Scientist: The target is a transposase from Streptomyces.

Target sequence: MAGTDFPDDLRAAQTRLHQATSELAALCRSLPWSVEPMPGRPGTEHPHTGVVTGGREASPGWTEDQKQAVKRLRMECTDQSIRVAAHP

Starting minibinder sequence: SYSEKAIKAFGELFEIAFENHDPEFFDELLEALKKVMGVSDSVLRKIRSAFNKGEFSPEIFRKILESA

All structures and binding outcomes here are computed predictions, not measurements.

The first mutation is K5R. In the binder's first helix, K5 rests against target L10, V84 and H87 and hydrogen-bonds to the H87 backbone. What does arginine do?

Colleague: It is predicted to stabilize the complex. R5 keeps those contacts and adds hydrogen bonds to the backbone of target V84 and P88. Its broad guanidinium group can probably bridge carbonyls that lysine's amine cannot reach at once. K5R enters the baseline, our best design so far.

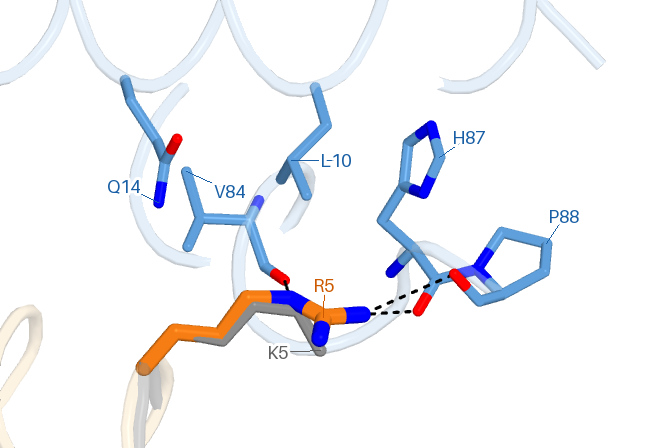
K5R, with the old side chain in gray, the new one in orange, and target L10, Q14, V84, H87 and P88 in blue. Each close-up shows one of several predicted models, with close polar atoms joined by dashes; the text follows the consensus of the predictions, so the two can differ.

Scientist: What if R5H puts a ring in place of that arginine and its backbone bonds?

Colleague: The mutant ranks lower. H5 still touches target L10 and now meets and hydrogen-bonds to Q14, but it loses V84, H87 and P88. Histidine seems too short to span the site, so R5 stays.

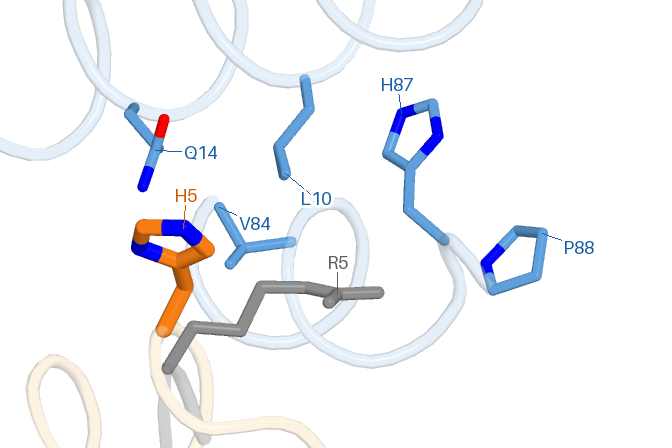
R5H beside target L10, Q14, V84, H87 and P88.

Scientist: R5M offers a long, uncharged side chain to the same target patch. How does it compare?

Colleague: The modelled interaction gets weaker. M5 cannot be placed reliably, so its contacts are uncertain. Methionine's side chain cannot donate hydrogen bonds, which may explain why arginine is preferred.

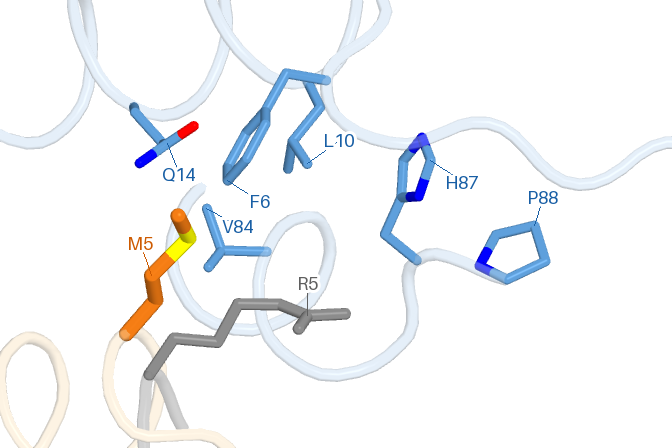
R5M with target F6, L10, Q14, V84, H87 and P88.

Scientist: Next door, binder A6 sits against target A85. What happens with A6R?

Colleague: It is predicted to be neutral. R6 keeps the A85 contact and adds a hydrogen bond to its backbone. Binder A9 gains a backbone hydrogen bond to target S81 and contact with V84, while binder F10 reaches target A85. The cost of ordering a flexible side chain may offset these additions. The baseline keeps A6.

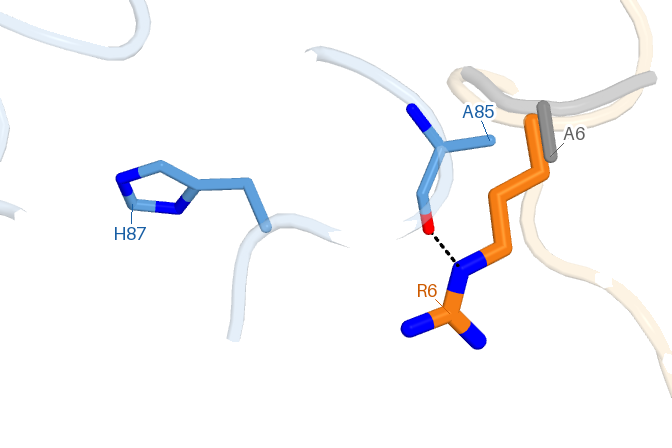
A6R near target A85 and H87.

Scientist: Binder E12, also in the first helix, only grazes target T21. What about E12P?

Colleague: That mutant ranks higher and becomes the baseline. P12 is just as marginal a neighbor of T21, but contacts appear elsewhere: binder A9 with target V84, binder F10 with target I82, and binder I16 with target A25. Proline usually disrupts helices because it lacks a backbone amide hydrogen. Here it may bend this one into a closer fit, although removing the negative charge could also matter.

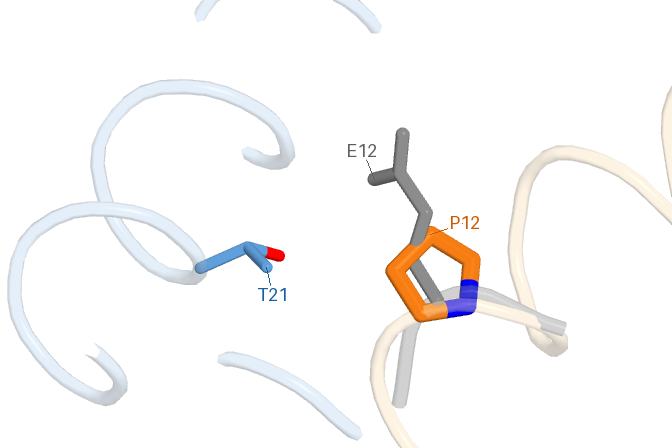
E12P and target T21.

Scientist: In this baseline, binder R5 touches target L10, V84 and H87 and bonds to the backbone of the latter two. How does R5Q fare?

Colleague: It is predicted to be deleterious. Q5 preserves those hydrogen bonds and still leans on V84, but no longer lies against L10 or H87, and binder F10 loses target I82. The bonds alone are apparently insufficient, so arginine's reach or charge probably matters too.

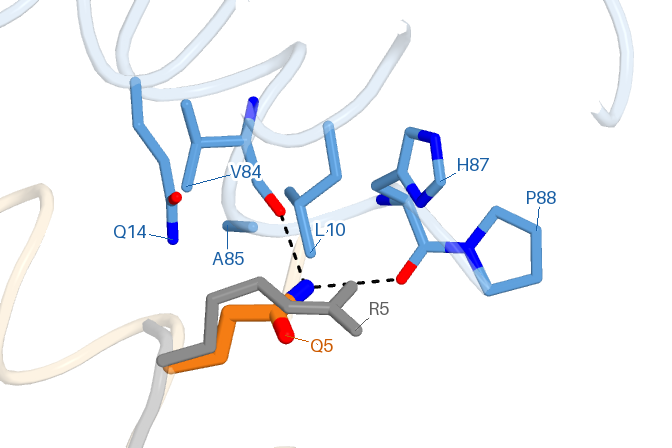
R5Q among target L10, Q14, V84, A85, H87 and P88.

Scientist: A50, in the binder's third helix, has no lasting contact with the target. What comes of A50K?

Colleague: The modelled interaction gets stronger, and K50 is carried forward. The lysine makes no lasting contact either, though binder H21 now touches target S34. The contacts offer no clear explanation for this gain.

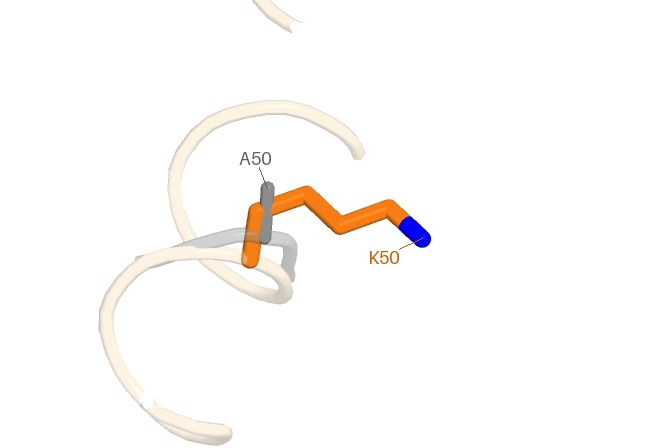
A50K, with no target residue near enough to draw.

Scientist: Binder R5 now lies against target L10 and V84, bonding to the V84 and H87 backbone. What does R5Y do?

Colleague: It is predicted to destabilize the complex greatly. Y5 retains only the L10 contact. A rigid aromatic ring probably cannot follow arginine's path to the backbone where the target's helix ends. R5 remains.

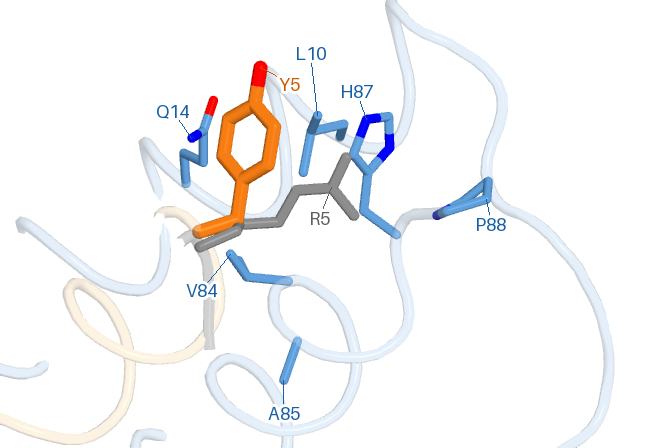
R5Y alongside target L10, Q14, V84, A85, H87 and P88.

Scientist: And P12D, at the binder proline that just brushes target T21?

Colleague: This mutant ranks far lower, so P12 stays. D12 has no persistent target contact. Binder A9 loses its backbone hydrogen bond to target S81 and its contact with V84, and binder F10 leaves target I82. Both acidic residues do worse here than proline, which could reflect their charge or a different seating of the helix.

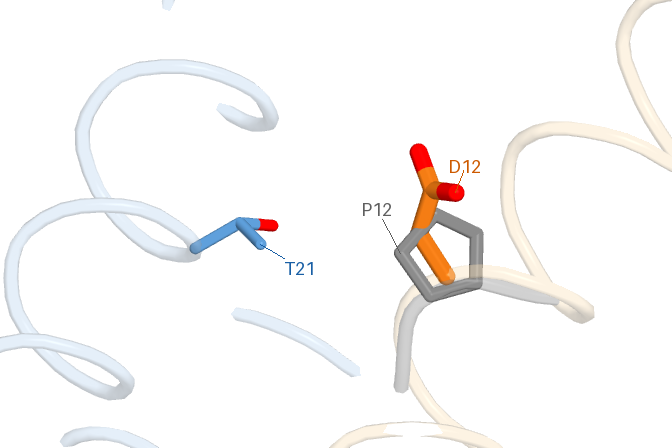
P12D and target T21.

Scientist: N20 ends the binder's first helix, touching target C28 and W62 and sharing a backbone-to-backbone hydrogen bond with V35. What is the prediction for N20I?

Colleague: The modelled interaction weakens. I20 keeps all of that and also nestles against V35, but neighboring binder H21 loses target W33. Isoleucine branches close to the backbone and may suit the turn out of the helix less well than asparagine. N20 is retained.

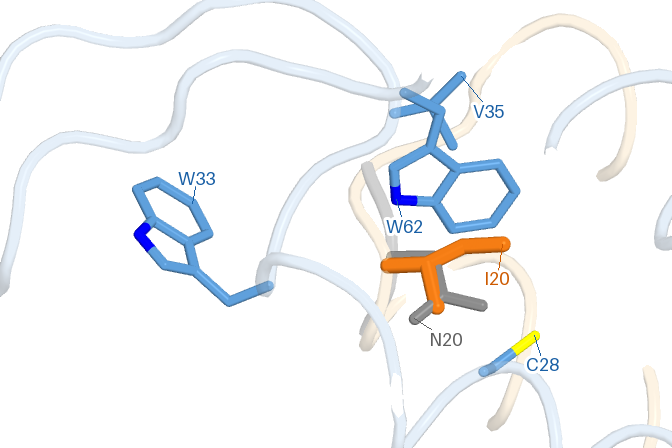
N20I with target C28, W33, V35 and W62.

Scientist: Binder A9 lies against target S81 and V84, with its backbone bonded to S81. How does A9K turn out?

Colleague: It is predicted to be strongly deleterious. K9 reaches target Q14 and L17 and keeps V84, but gives up S81. Binder R5 also loses target L10, and binder A6 loses target A85. The long side chain likely wedges apart helices that alanine lets sit close together, so A9 stays.

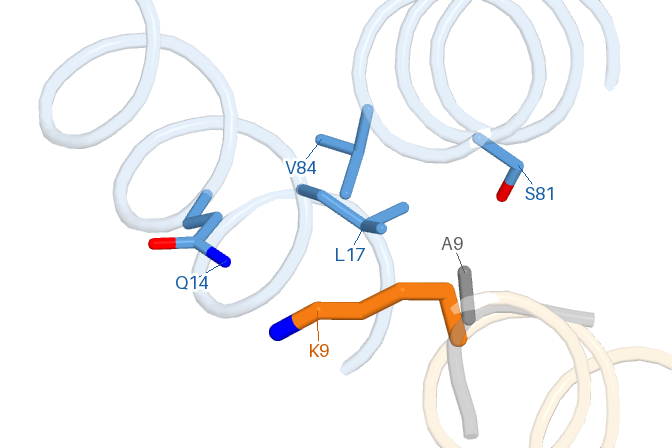
A9K amid target Q14, L17, S81 and V84.

Scientist: In the binder's loop after the first helix, H21 meets target W33, S34 and M38. What about H21K?

Colleague: It is predicted to be beneficial and joins the baseline. K21 touches the same residues, so the contacts alone don't explain why. Its flexible chain may fit this target loop better, or its positive charge may interact favorably with the W33 ring.

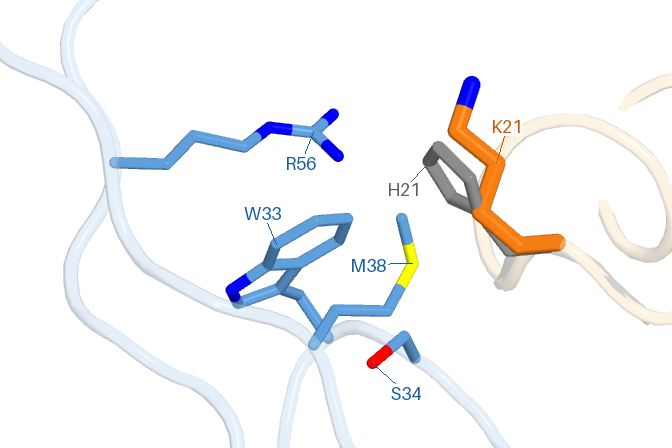
H21K near target W33, S34, M38 and R56.

Scientist: S42, in the binder's third helix, does not consistently touch the target. How does S42R compare?

Colleague: It ranks about level with the baseline and is not kept. R42 finds no regular partner on the target either, so adding positive charge to this helix does not seem to help in general.

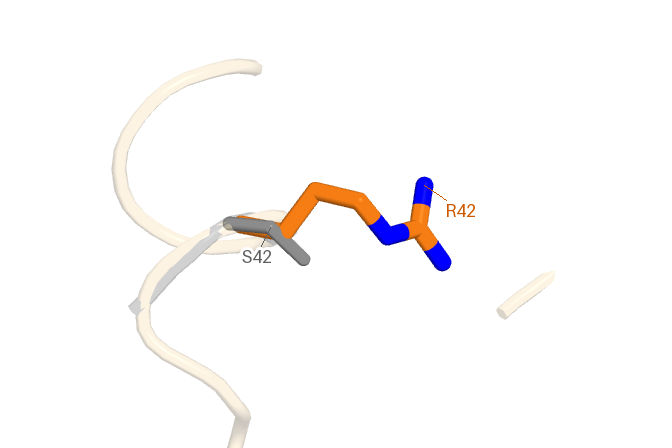
S42R, with no target residue within drawing range.

Scientist: F18 is in the binder's first helix, without a stable target contact. What does F18Y change?

Colleague: The modelled interaction is essentially unchanged. Y18 also stays out of the interface, presumably leaving its added hydroxyl nothing on the target to bond with. The baseline keeps F18.

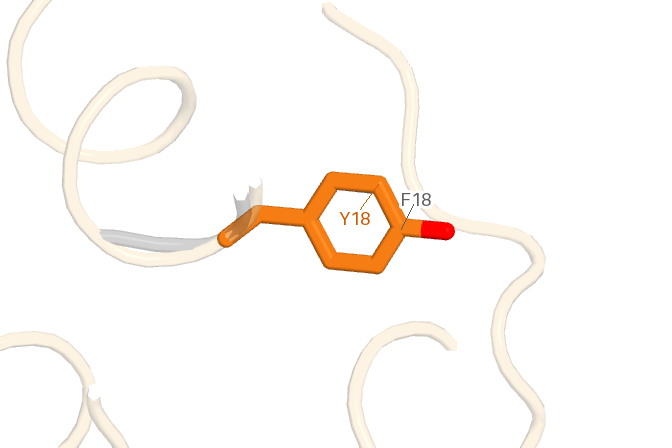
F18Y, with no target residue close enough to show.

Scientist: What about L65M in the binder's fourth helix, where leucine has no sustained contact with the target?

Colleague: It is predicted to be neutral, and L65 stays. M65 makes no sustained contact either. Binder A6 loses target A85 and binder F10 loses target I82, which suggests that these contacts can come and go without deciding the outcome.

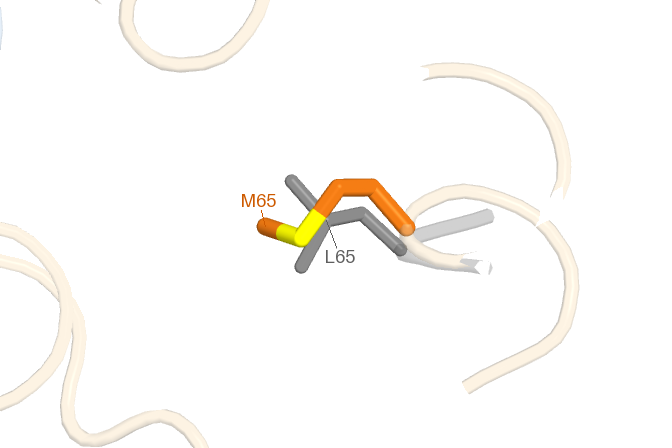
L65M, with no target residue nearby to draw.

Scientist: R48, in the binder's third helix, also lacks a regular target partner. How does R48K do?

Colleague: It ranks about the same and is not adopted. K48 likewise stays off the target, and preserving the charge there probably changes little.

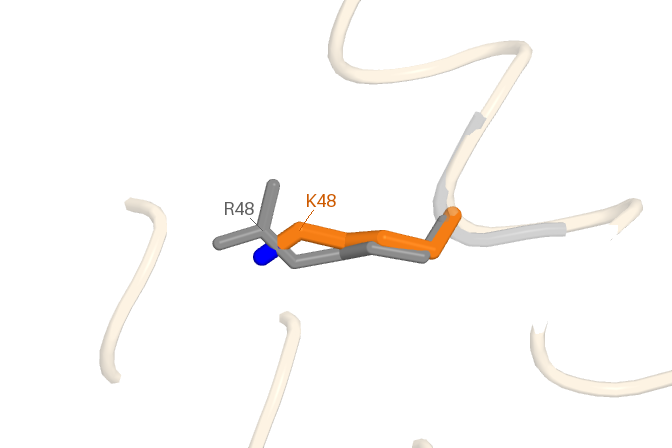
R48K, with no target residue close enough to appear.

Scientist: Which design is best overall?

Colleague: The one carrying K5R, E12P, H21K and A50K. It ranks far higher than the starting design, and its interface is predicted with confidence.

Final sequence: SYSERAIKAFGPLFEIAFENKDPEFFDELLEALKKVMGVSDSVLRKIRSKFNKGEFSPEIFRKILESA

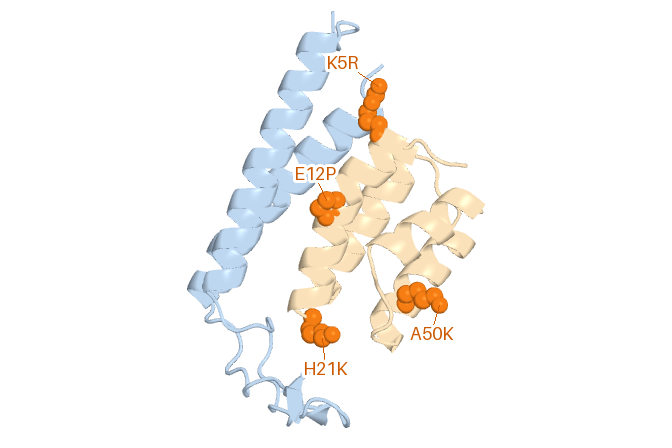
The whole final complex, with the target in pale blue, the binder in pale orange, and side chains that differ from the start as orange spheres.

Scientist: What does this target want from a binder?

Colleague: The predictions favor a first helix lying close along the target's helices. At binder position 5 they favor arginine, which both reaches target L10 and V84 and bonds to the backbone around H87. Position 9 appears to need a small residue, such as alanine, against target S81 and V84. Proline is preferred at 12 despite hardly meeting the target. Asparagine at 20 and lysine at 21 suit the target loop around W33, and lysine at 50 is favored for unclear reasons.

The remaining modelled interface was not varied, so its preferences are less certain. Binder F10, L13, I16, F25, A32 and V36 form a hydrophobic face over target residues including L24, C77, I82 and A85. The binder's acidic D22, E24 and E28 form salt bridges with target R74.

The predictions argue most strongly against tyrosine at binder position 5, lysine at 9 and aspartate at 12. They also disfavor histidine, methionine or glutamine at 5, and isoleucine at 20. They favor judging each mutation by the fit of its neighbors too, since a side chain can gain contacts of its own while the design ranks lower.